Review of a minibinder design against DinB

The target was the damage-inducible protein DinB from Planctomycetota, or possibly one domain of it: MMDPLRIYDYLAAARRRVLDAVRTLTPEEYLRPFPFGLTTVGATVTHMMLSEWYYIERVEGREVPPYERWPIQYENPPSLTVIEPIWREQEVRVRSVLAAQTDAVGADGSRGWDRRIAYESFPDDTRGRRRFLLCATAGDYVIQLALHEVHHRSQAMSMLRQLGQPVQDIDYNDLMFERRELS

The starting design was a 90-residue minibinder: DYKFYPKLSKEIIRIVLPYFGKDPEKAIEALKELFKSEGISEEFAEELIKEIRKAIKETDDKEKLEAKIQTIIIALFFKELRDGNFLKSQ

Predicted structure:
Amino acid sequence: MMDPLRIYDYLAAARRRVLDAVRTLTPEEYLRPFPFGLTTVGATVTHMMLSEWYYIERVEGREVPPYERWPIQYENPPSLTVIEPIWREQEVRVRSVLAAQTDAVGADGSRGWDRRIAYESFPDDTRGRRRFLLCATAGDYVIQLALHEVHHRSQAMSMLRQLGQPVQDIDYNDLMFERRELS
Amino acid sequence: DYKFYPKLSKEIIRIVLPYFGKDPEKAIEALKELFKSEGISEEFAEELIKEIRKAIKETDDKEKLEAKIQTIIIALFFKELRDGNFLKSQ
Repeated sequence: MMDPLRIYDYLAAARRRVLDAVRTLTPEEYLRPFPFGLTTVGATVTHMMLSEWYYIERVEGREVPPYERWPIQYENPPSLTVIEPIWREQEVRVRSVLAAQTDAVGADGSRGWDRRIAYESFPDDTRGRRRFLLCATAGDYVIQLALHEVHHRSQAMSMLRQLGQPVQDIDYNDLMFERRELS
Repeated sequence: DYKFYPKLSKEIIRIVLPYFGKDPEKAIEALKELFKSEGISEEFAEELIKEIRKAIKETDDKEKLEAKIQTIIIALFFKELRDGNFLKSQ
């Protein structure tokens, strides 16, 4: 089993590099439309924060209201000045939740990162408003959280490059591998 | 809920700003009336007032105050969701 806290440490470190570049944008650049992904840098980073919150709620077994009742929708992104402190507080909570999963036991006796989680999905038009039960492990949620953030951060980085604010050297090997200089 | 957050933020700013640097307690009293008229629970309103009073004391810049108020509202809504208060249907 990969170490979820080390994975999250990586995600948080790479995220800071991305958000440093986002911080340099004007409000117009933050909301400038692009013909891919979630359209704007603002929408993309907001979606990343919201999705992390969502996956962690599911890991904790909490009910989540329909998207339109969330405090924020990524289609109307708050400024980065608003997002950063909320996301920093969320990071503290995320680490606490991840640390607690090793000892967690599900109702069916499944344990730790193999603990099974199930919830009813929200109907959407792409699936004909049909109802589904989504079943996964706590470990699957960590995988999903990590891959989802890397996916969307890559879209944000493409936008940032076009805005003159490229972000480099944030791969896992760049931030997490030990580099020993050879003589 | 989408309309609630941006609308509430703007109304709070509109009420607070004329008293900024003058009479913060008049702003607080006006906010209490706003929260009552918007149907905000007394417990949530008290937490909002506490954080807004702190933000007014800590801030001497209109733009910084506006951002702090948006942050306060959003953070408290996430807290309500975590605590189950917003989702209570019983």

The site combined helical target residues, including W53, T81, V82, P85, I86, Q90 and R93, with loop residues, including R62, E63, P65, P71 and I72. The binder met it mainly through helix 4. Binder Q70, T71 and I74 lay against the target's V82 to I86 stretch, while F77, F78 and L81 covered the patch around target W53 and P71. Binder R82 sat beside target R93, and L87, in the following loop, rested on target E63 and P65.

All structures and effects described here were computed, not measured. Each trial mutated the best design so far, called the reference, and was compared with it. Mutations always name binder residues.

Trial 1 made K7Y/A67D. K7 had no stable contact, and A67 only grazed target T81 and V82. For this variant, binding probably deteriorated. Y7 stayed clear of the target, while D67 hydrogen-bonded to target S79 and T81 and touched V82. Those bonds may not have repaid the cost of stripping water from a carboxylate beside a nonpolar side chain.

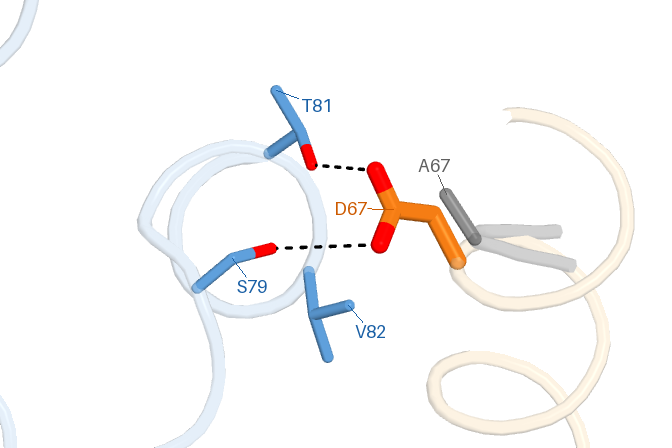
A67D near target S79, T81 and V82, with the old side chain gray, the new one orange and target residues blue. Throughout, dashed lines are the polar contacts of just the one model drawn; a bond that most other predictions lack is treated as absent in the text.

Trial 2 made Y2R/L87F. Y2 had no lasting contact, whereas L87 lay on target E63 and P65. With these swapped in, the design ended up a much weaker predicted binder. It could not be placed reliably on the target. A rigid ring may have fitted poorly where leucine had rested, although the mutations were not separated.

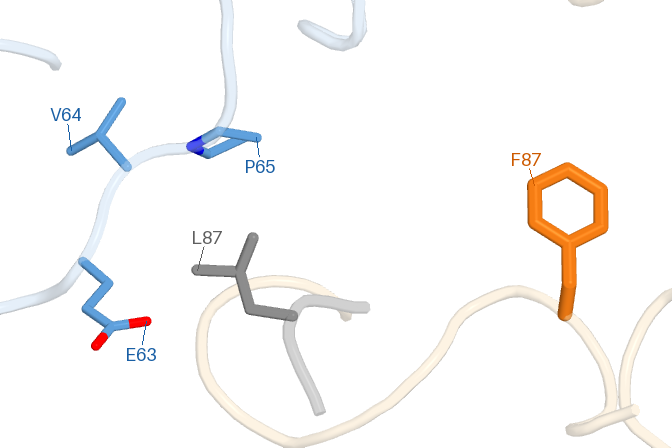
L87F, overlaid on the earlier design's pose, with target E63, V64 and P65.

Trial 3 made A75I/F78L. A75 brushed target E89, and F78 packed against target W53, P71 and I72. As a result of the pair, predicted affinity was lost. The model found no convincing arrangement. Leucine may have covered the tryptophan patch less well, or isoleucine may have crowded a spot that had held only a methyl group.

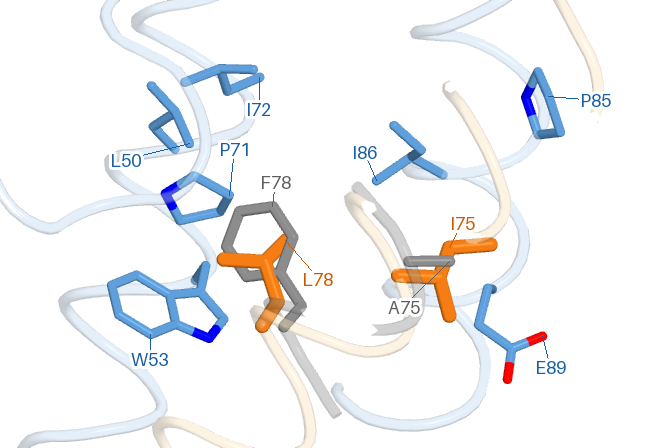
F78L and A75I among target W53, P71, I72, P85, I86 and E89.

Trial 4 made Y2N/L87I, again changing the free tyrosine and the leucine on target E63 and P65. Once these were made, the modelled interaction was undermined. N2 barely reached target E68, and I87 had no steady contact. Isoleucine branches closer to the backbone than leucine, which may have kept it from reaching the target loop.

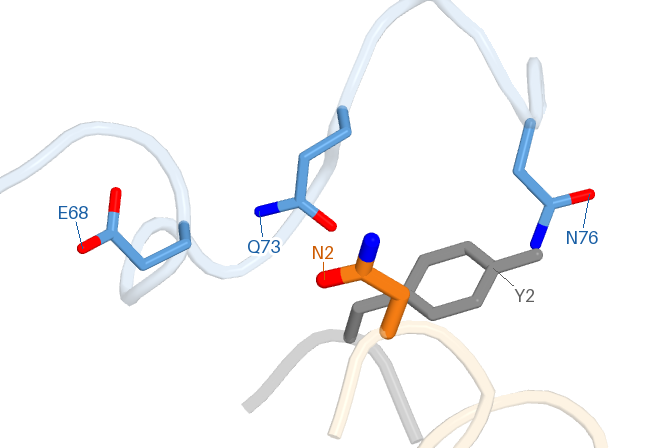
Y2N with target E68, Q73 and N76.

Trial 5 made Y2S/P6N in the N-terminal loop, where Y2 was unengaged and P6 just touched target N76. The variant's affinity probably sank below the reference. Its position on the target was uncertain, and such slight original contacts did not explain the result.

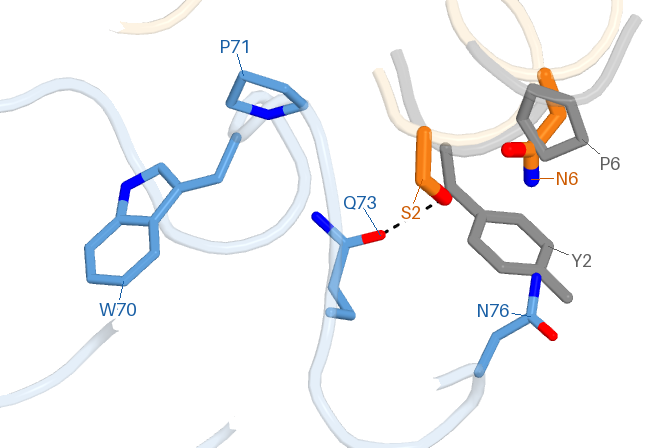
Y2S and P6N with target W70, P71, Q73 and N76.

Trial 6 made A67V/F78R, replacing the alanine that grazed target T81 and V82 and the phenylalanine on target W53, P71 and I72. The pair was predicted to be favorable for binding, and it became the reference. V67 packed against target T81 and V82. R78 kept the contact with target W53 and added a hydrogen bond to Q90. The binder shifted, bringing F77 onto target W53 and P65 and P6 onto Q73, while L81 left target P71.

Arginine can lay its long side chain along an aromatic ring and still donate a hydrogen bond, which plausibly suited a tryptophan near a glutamine. Valine added nonpolar surface at the other spot. Neither mutation could be credited alone.

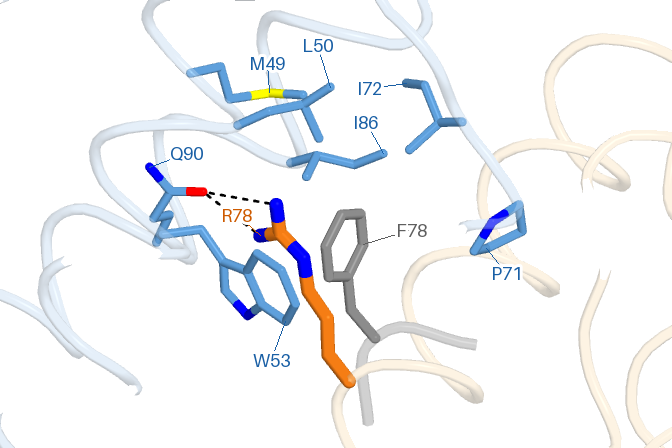
F78R among target L50, W53, P71, I72, I86 and Q90.

Trial 7 made V67I/R82K. V67 sat on target T81 and V82. R82 touched target R62 and R93, despite sharing their charge, and made a backbone hydrogen bond with R62. For this variant, binding probably deteriorated sharply. I67 kept valine's contacts and K82 kept those with target R62, but the R93 contact disappeared, as did that of binder L81 with target E57. Arginines can stack against each other in a way lysine cannot, which may have mattered, though the larger residue at 67 could also have been responsible.

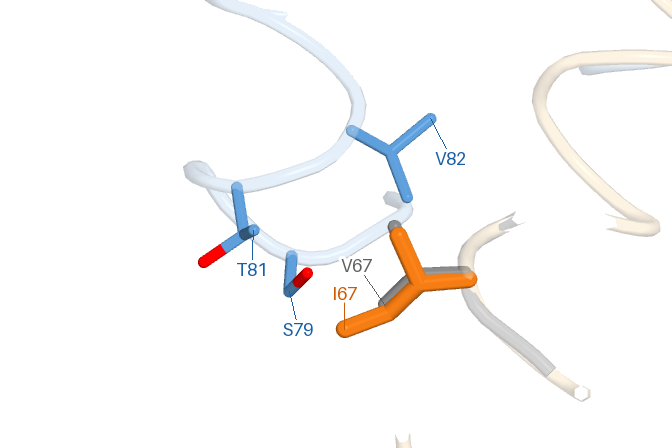
V67I with target S79, T81 and V82.

Trial 8 made V67A/R78H, changing the valine on target T81 and V82 and the arginine that joined target W53 and Q90. Swapping these in gave a far weaker predicted binder, with no dependable placement. Alanine offered less surface, and histidine was probably too short to serve both of arginine's partners.

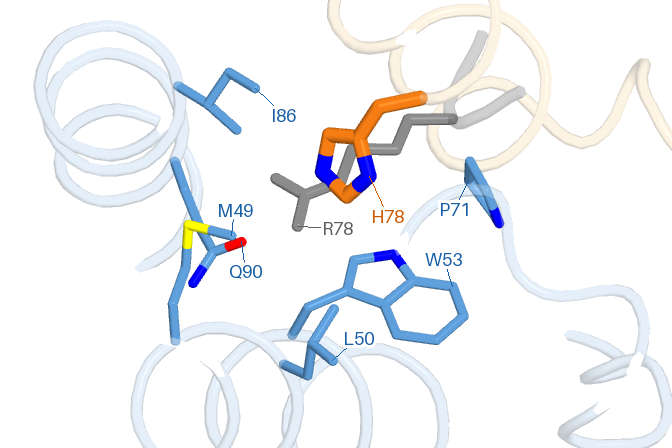
R78H among target L50, W53, P71, I86 and Q90.

Trial 9 made P6V/R78A/L87R. In the reference, P6 lay against target E68, R69 and Q73, R78 against W53 and Q90, and L87 against E63. As a result of these mutations, a great deal of predicted affinity was lost, and the complex did not settle into a credible structure. Alanine could supply neither arginine's reach nor its side-chain hydrogen bond, but all three mutations altered contacting residues, so the blame could not be assigned.

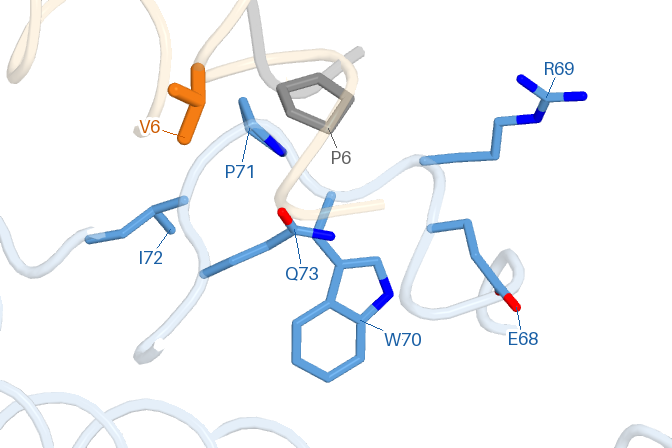
P6V, overlaid on the earlier design's pose, with target E68 through Q73.

Trial 10 made Y5L/L87M. Y5 skimmed target R69, W70 and P71, and L87 touched target E63. Once these were made, the modelled interaction was about as strong as before, and the reference was kept. L5 packed on target P71 and binder K3 approached the like-charged target R69. M87 made no steady contact, and binder P6, L81 and F86 lost their contacts with target Q73, E57 and P65, respectively. Gains and losses may have cancelled, or these peripheral contacts may have counted for little.

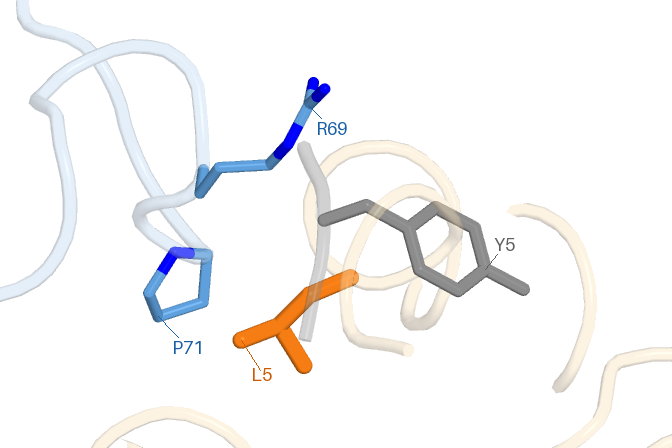
Y5L with target R69 and P71.

Trial 11 made Y2R/Y5P/I74V. Y2 by now lay on target P65, P66 and R69, Y5 skimmed target R69 to P71, and I74 packed on target I72 and I86. The variant's affinity probably rose above the reference, and all three mutations were carried forward. V74 kept both partners and added target P71. R2 barely touched target R69, P5 made no stable contact, and binder P6 and L81 lost target Q73 and E57.

The smaller valine may have let helix 4 sit more snugly, while proline may have stiffened the loop, but neither was tested alone. The presence of Y2R here also suggested that L87F had been the greater problem in trial 2, albeit in a different background.

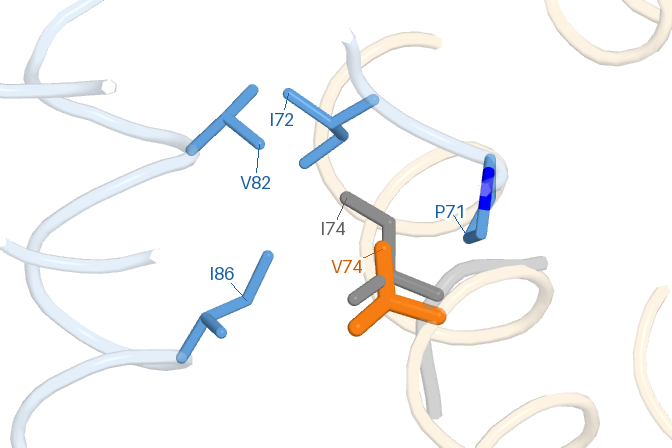
I74V among target P71, I72, V82 and I86.

Trial 12 made D1G/R2K/F77L. D1 was unengaged and R2 grazed target R69, while F77 nestled among target W53, P65, W70 and P71. The combination was predicted to be strongly unfavorable for binding, and no trustworthy complex emerged. F77L was the likeliest cause, since tryptophans and prolines pack well against a flat aromatic face, which leucine lacks.

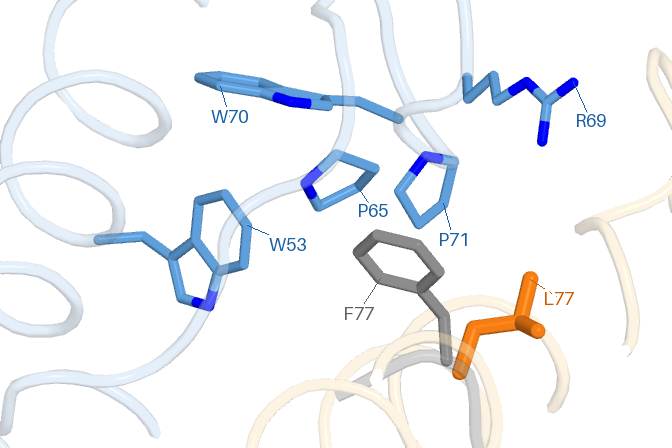
F77L among target W53, P65, R69, W70 and P71.

Trial 13 made P6N/L81Y. P6 brushed target E68, and L81 packed on target W53, R62 and P65. For this variant, binding probably deteriorated. N6 only grazed target P71 and Q73, and Y81 retained just P65. Binder F77 lost target W53 and P65, and F4 lost P71, although P5 gained target P71 and R82 gained E57. Tyrosine seemed too bulky for this spot and may have displaced its neighbor F77.

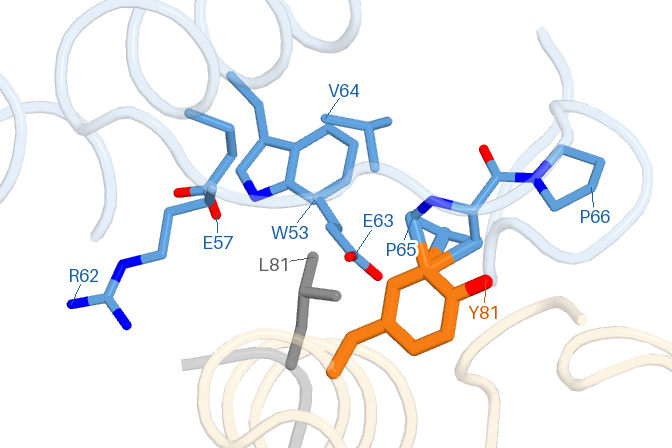
L81Y with target W53, E57 and R62 through P66.

Trial 14 made Q70R/R78M. Q70 rested on target V82, and R78 linked target W53 and Q90. With these swapped in, the design ended up a much weaker predicted binder whose placement was unresolved. Methionine had a long, flexible chain but no side-chain donor for target Q90, and the new charge beside target V82 may have added to the cost.

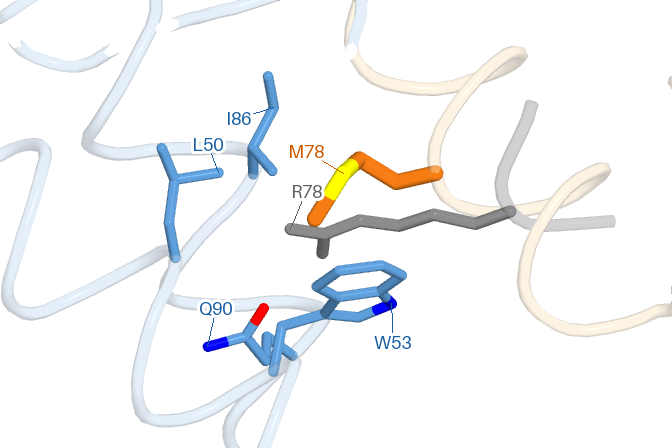
R78M with target L50, W53, I86 and Q90.

Trial 15 made L81I/F86V. L81 lay on target W53, R62 and P65, while F86 had no stable contact. As a result of the pair, predicted affinity was gained, and this design became the reference. I81 kept the same partners, V86 packed on target E63, and binder K88 formed a backbone hydrogen bond with target R69, although F4 left target P71. Removing an idle ring may have let the C-terminal loop settle against the target, though a better fit of isoleucine was also possible.

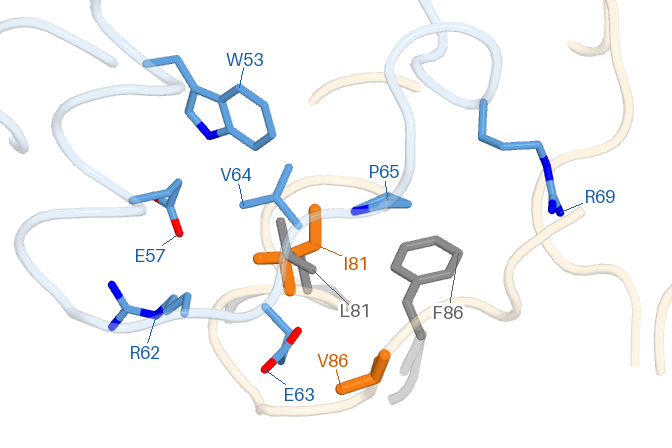
L81I and F86V with target W53, E57, R62 through P65, and R69.

Trial 16 made S9L/V67D/R78L. S9, in helix 1, had no steady contact, V67 sat on target T81 and V82, and R78 engaged target W53 and Q90. Once these were made, the modelled interaction was badly undermined. L9 barely reached target P71 and I72. D67 hydrogen-bonded to target S79 and T81, as in trial 1, and L78 kept target W53 but lost the bond to Q90. Polar bonds at 67 apparently could not make up for losing the valine and the arginine.

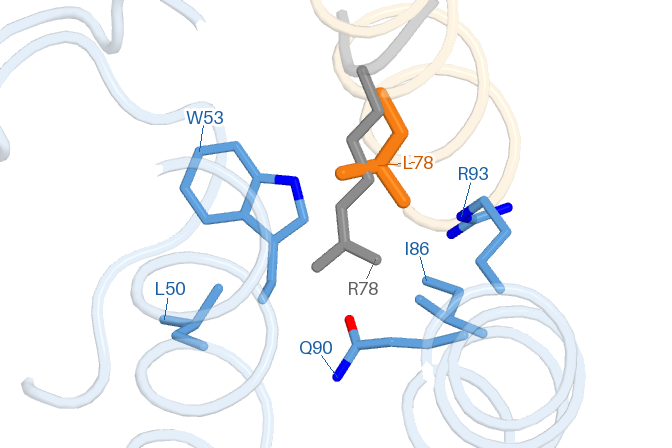
R78L with target L50, W53, I86, Q90 and R93.

Trial 17 made Q70E/R78L, changing the glutamine on target V82 and the arginine at target W53 and Q90. The variant's affinity probably sank far below the reference. E70 touched target P78 and V82. L78 packed on target W53 and made a backbone hydrogen bond with it, but had no bond to Q90. The binder shifted, so that F4 gained target R69 and P71 while V67, V74 and F77 lost target V82, P71 and P65, respectively. R78 may have been holding the helix in register, although glutamate against a nonpolar surface could also have moved it.

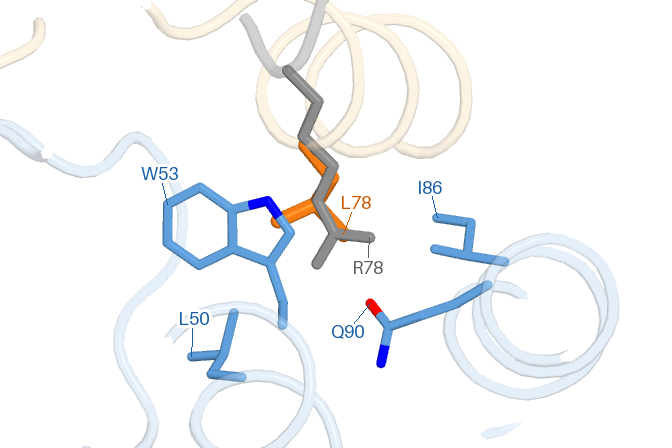
R78L with target L50, W53, I86 and Q90.

Trial 18 made D1G/K7Y/T71A. Neither D1 nor K7 had a stable contact, and T71 packed on target I86. The combination was predicted to be unfavorable for binding. G1 and Y7 stayed off the target, A71 barely reached target I86, and binder K88 lost its backbone bond to target R69. Trimming threonine probably loosened the packing, although K7Y, shared with trial 1, could not be cleared.

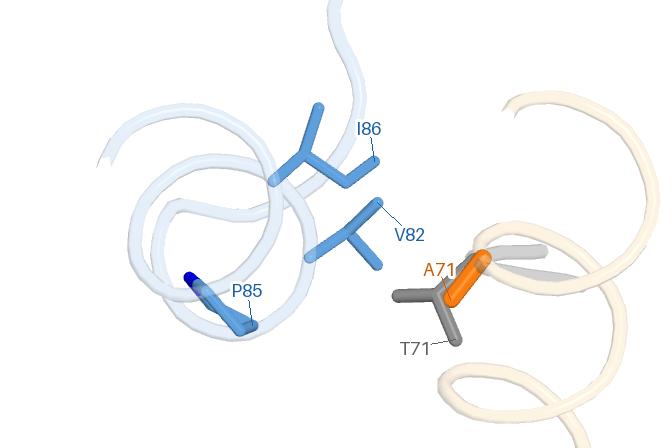
T71A with target V82, P85 and I86.

The best design was that of trial 15, carrying Y2R/Y5P/A67V/I74V/F78R/L81I/F86V. It was predicted to bind far better than the start, with a confidently modelled interface: DRKFPPKLSKEIIRIVLPYFGKDPEKAIEALKELFKSEGISEEFAEELIKEIRKAIKETDDKEKLEVKIQTIIVALFRKEIRDGNVLKSQ

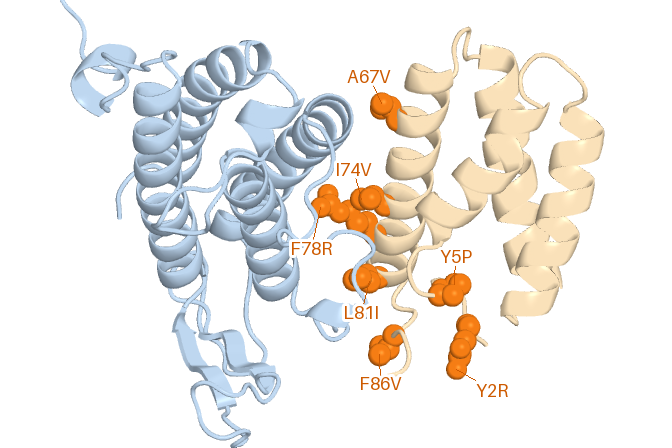
The final complex, with the target pale blue, the binder pale orange and side chains that differ from the start as orange spheres.

For this target, the predictions favored a closely fitted helix 4, though every preference was inferred from combined mutations. At its center were an aromatic F77 among target W53, P65, W70 and P71, and R78, lying on target W53 and hydrogen-bonding to Q90. Every variant that replaced R78, whether with histidine, alanine, methionine or leucine, was predicted to bind far worse. Compact, branched side chains suited the surrounding positions: V67 on target T81 and V82, T71 on I86, V74 on P71, I72 and I86, and I81 on W53, R62 and P65. A neutral Q70 on target V82 and R82 beside target R62 and R93 completed the helix. In the binder's tail, V86, L87 and K88 met target E63, P65 and R69, while the N-terminal loop tolerated some change.

The predictions argued against charge at binder positions 67 and 70, a large ring at 81 or 87, and smaller side chains at 71 and 77. They also gave no support to replacing R82 merely because it sat near a like charge.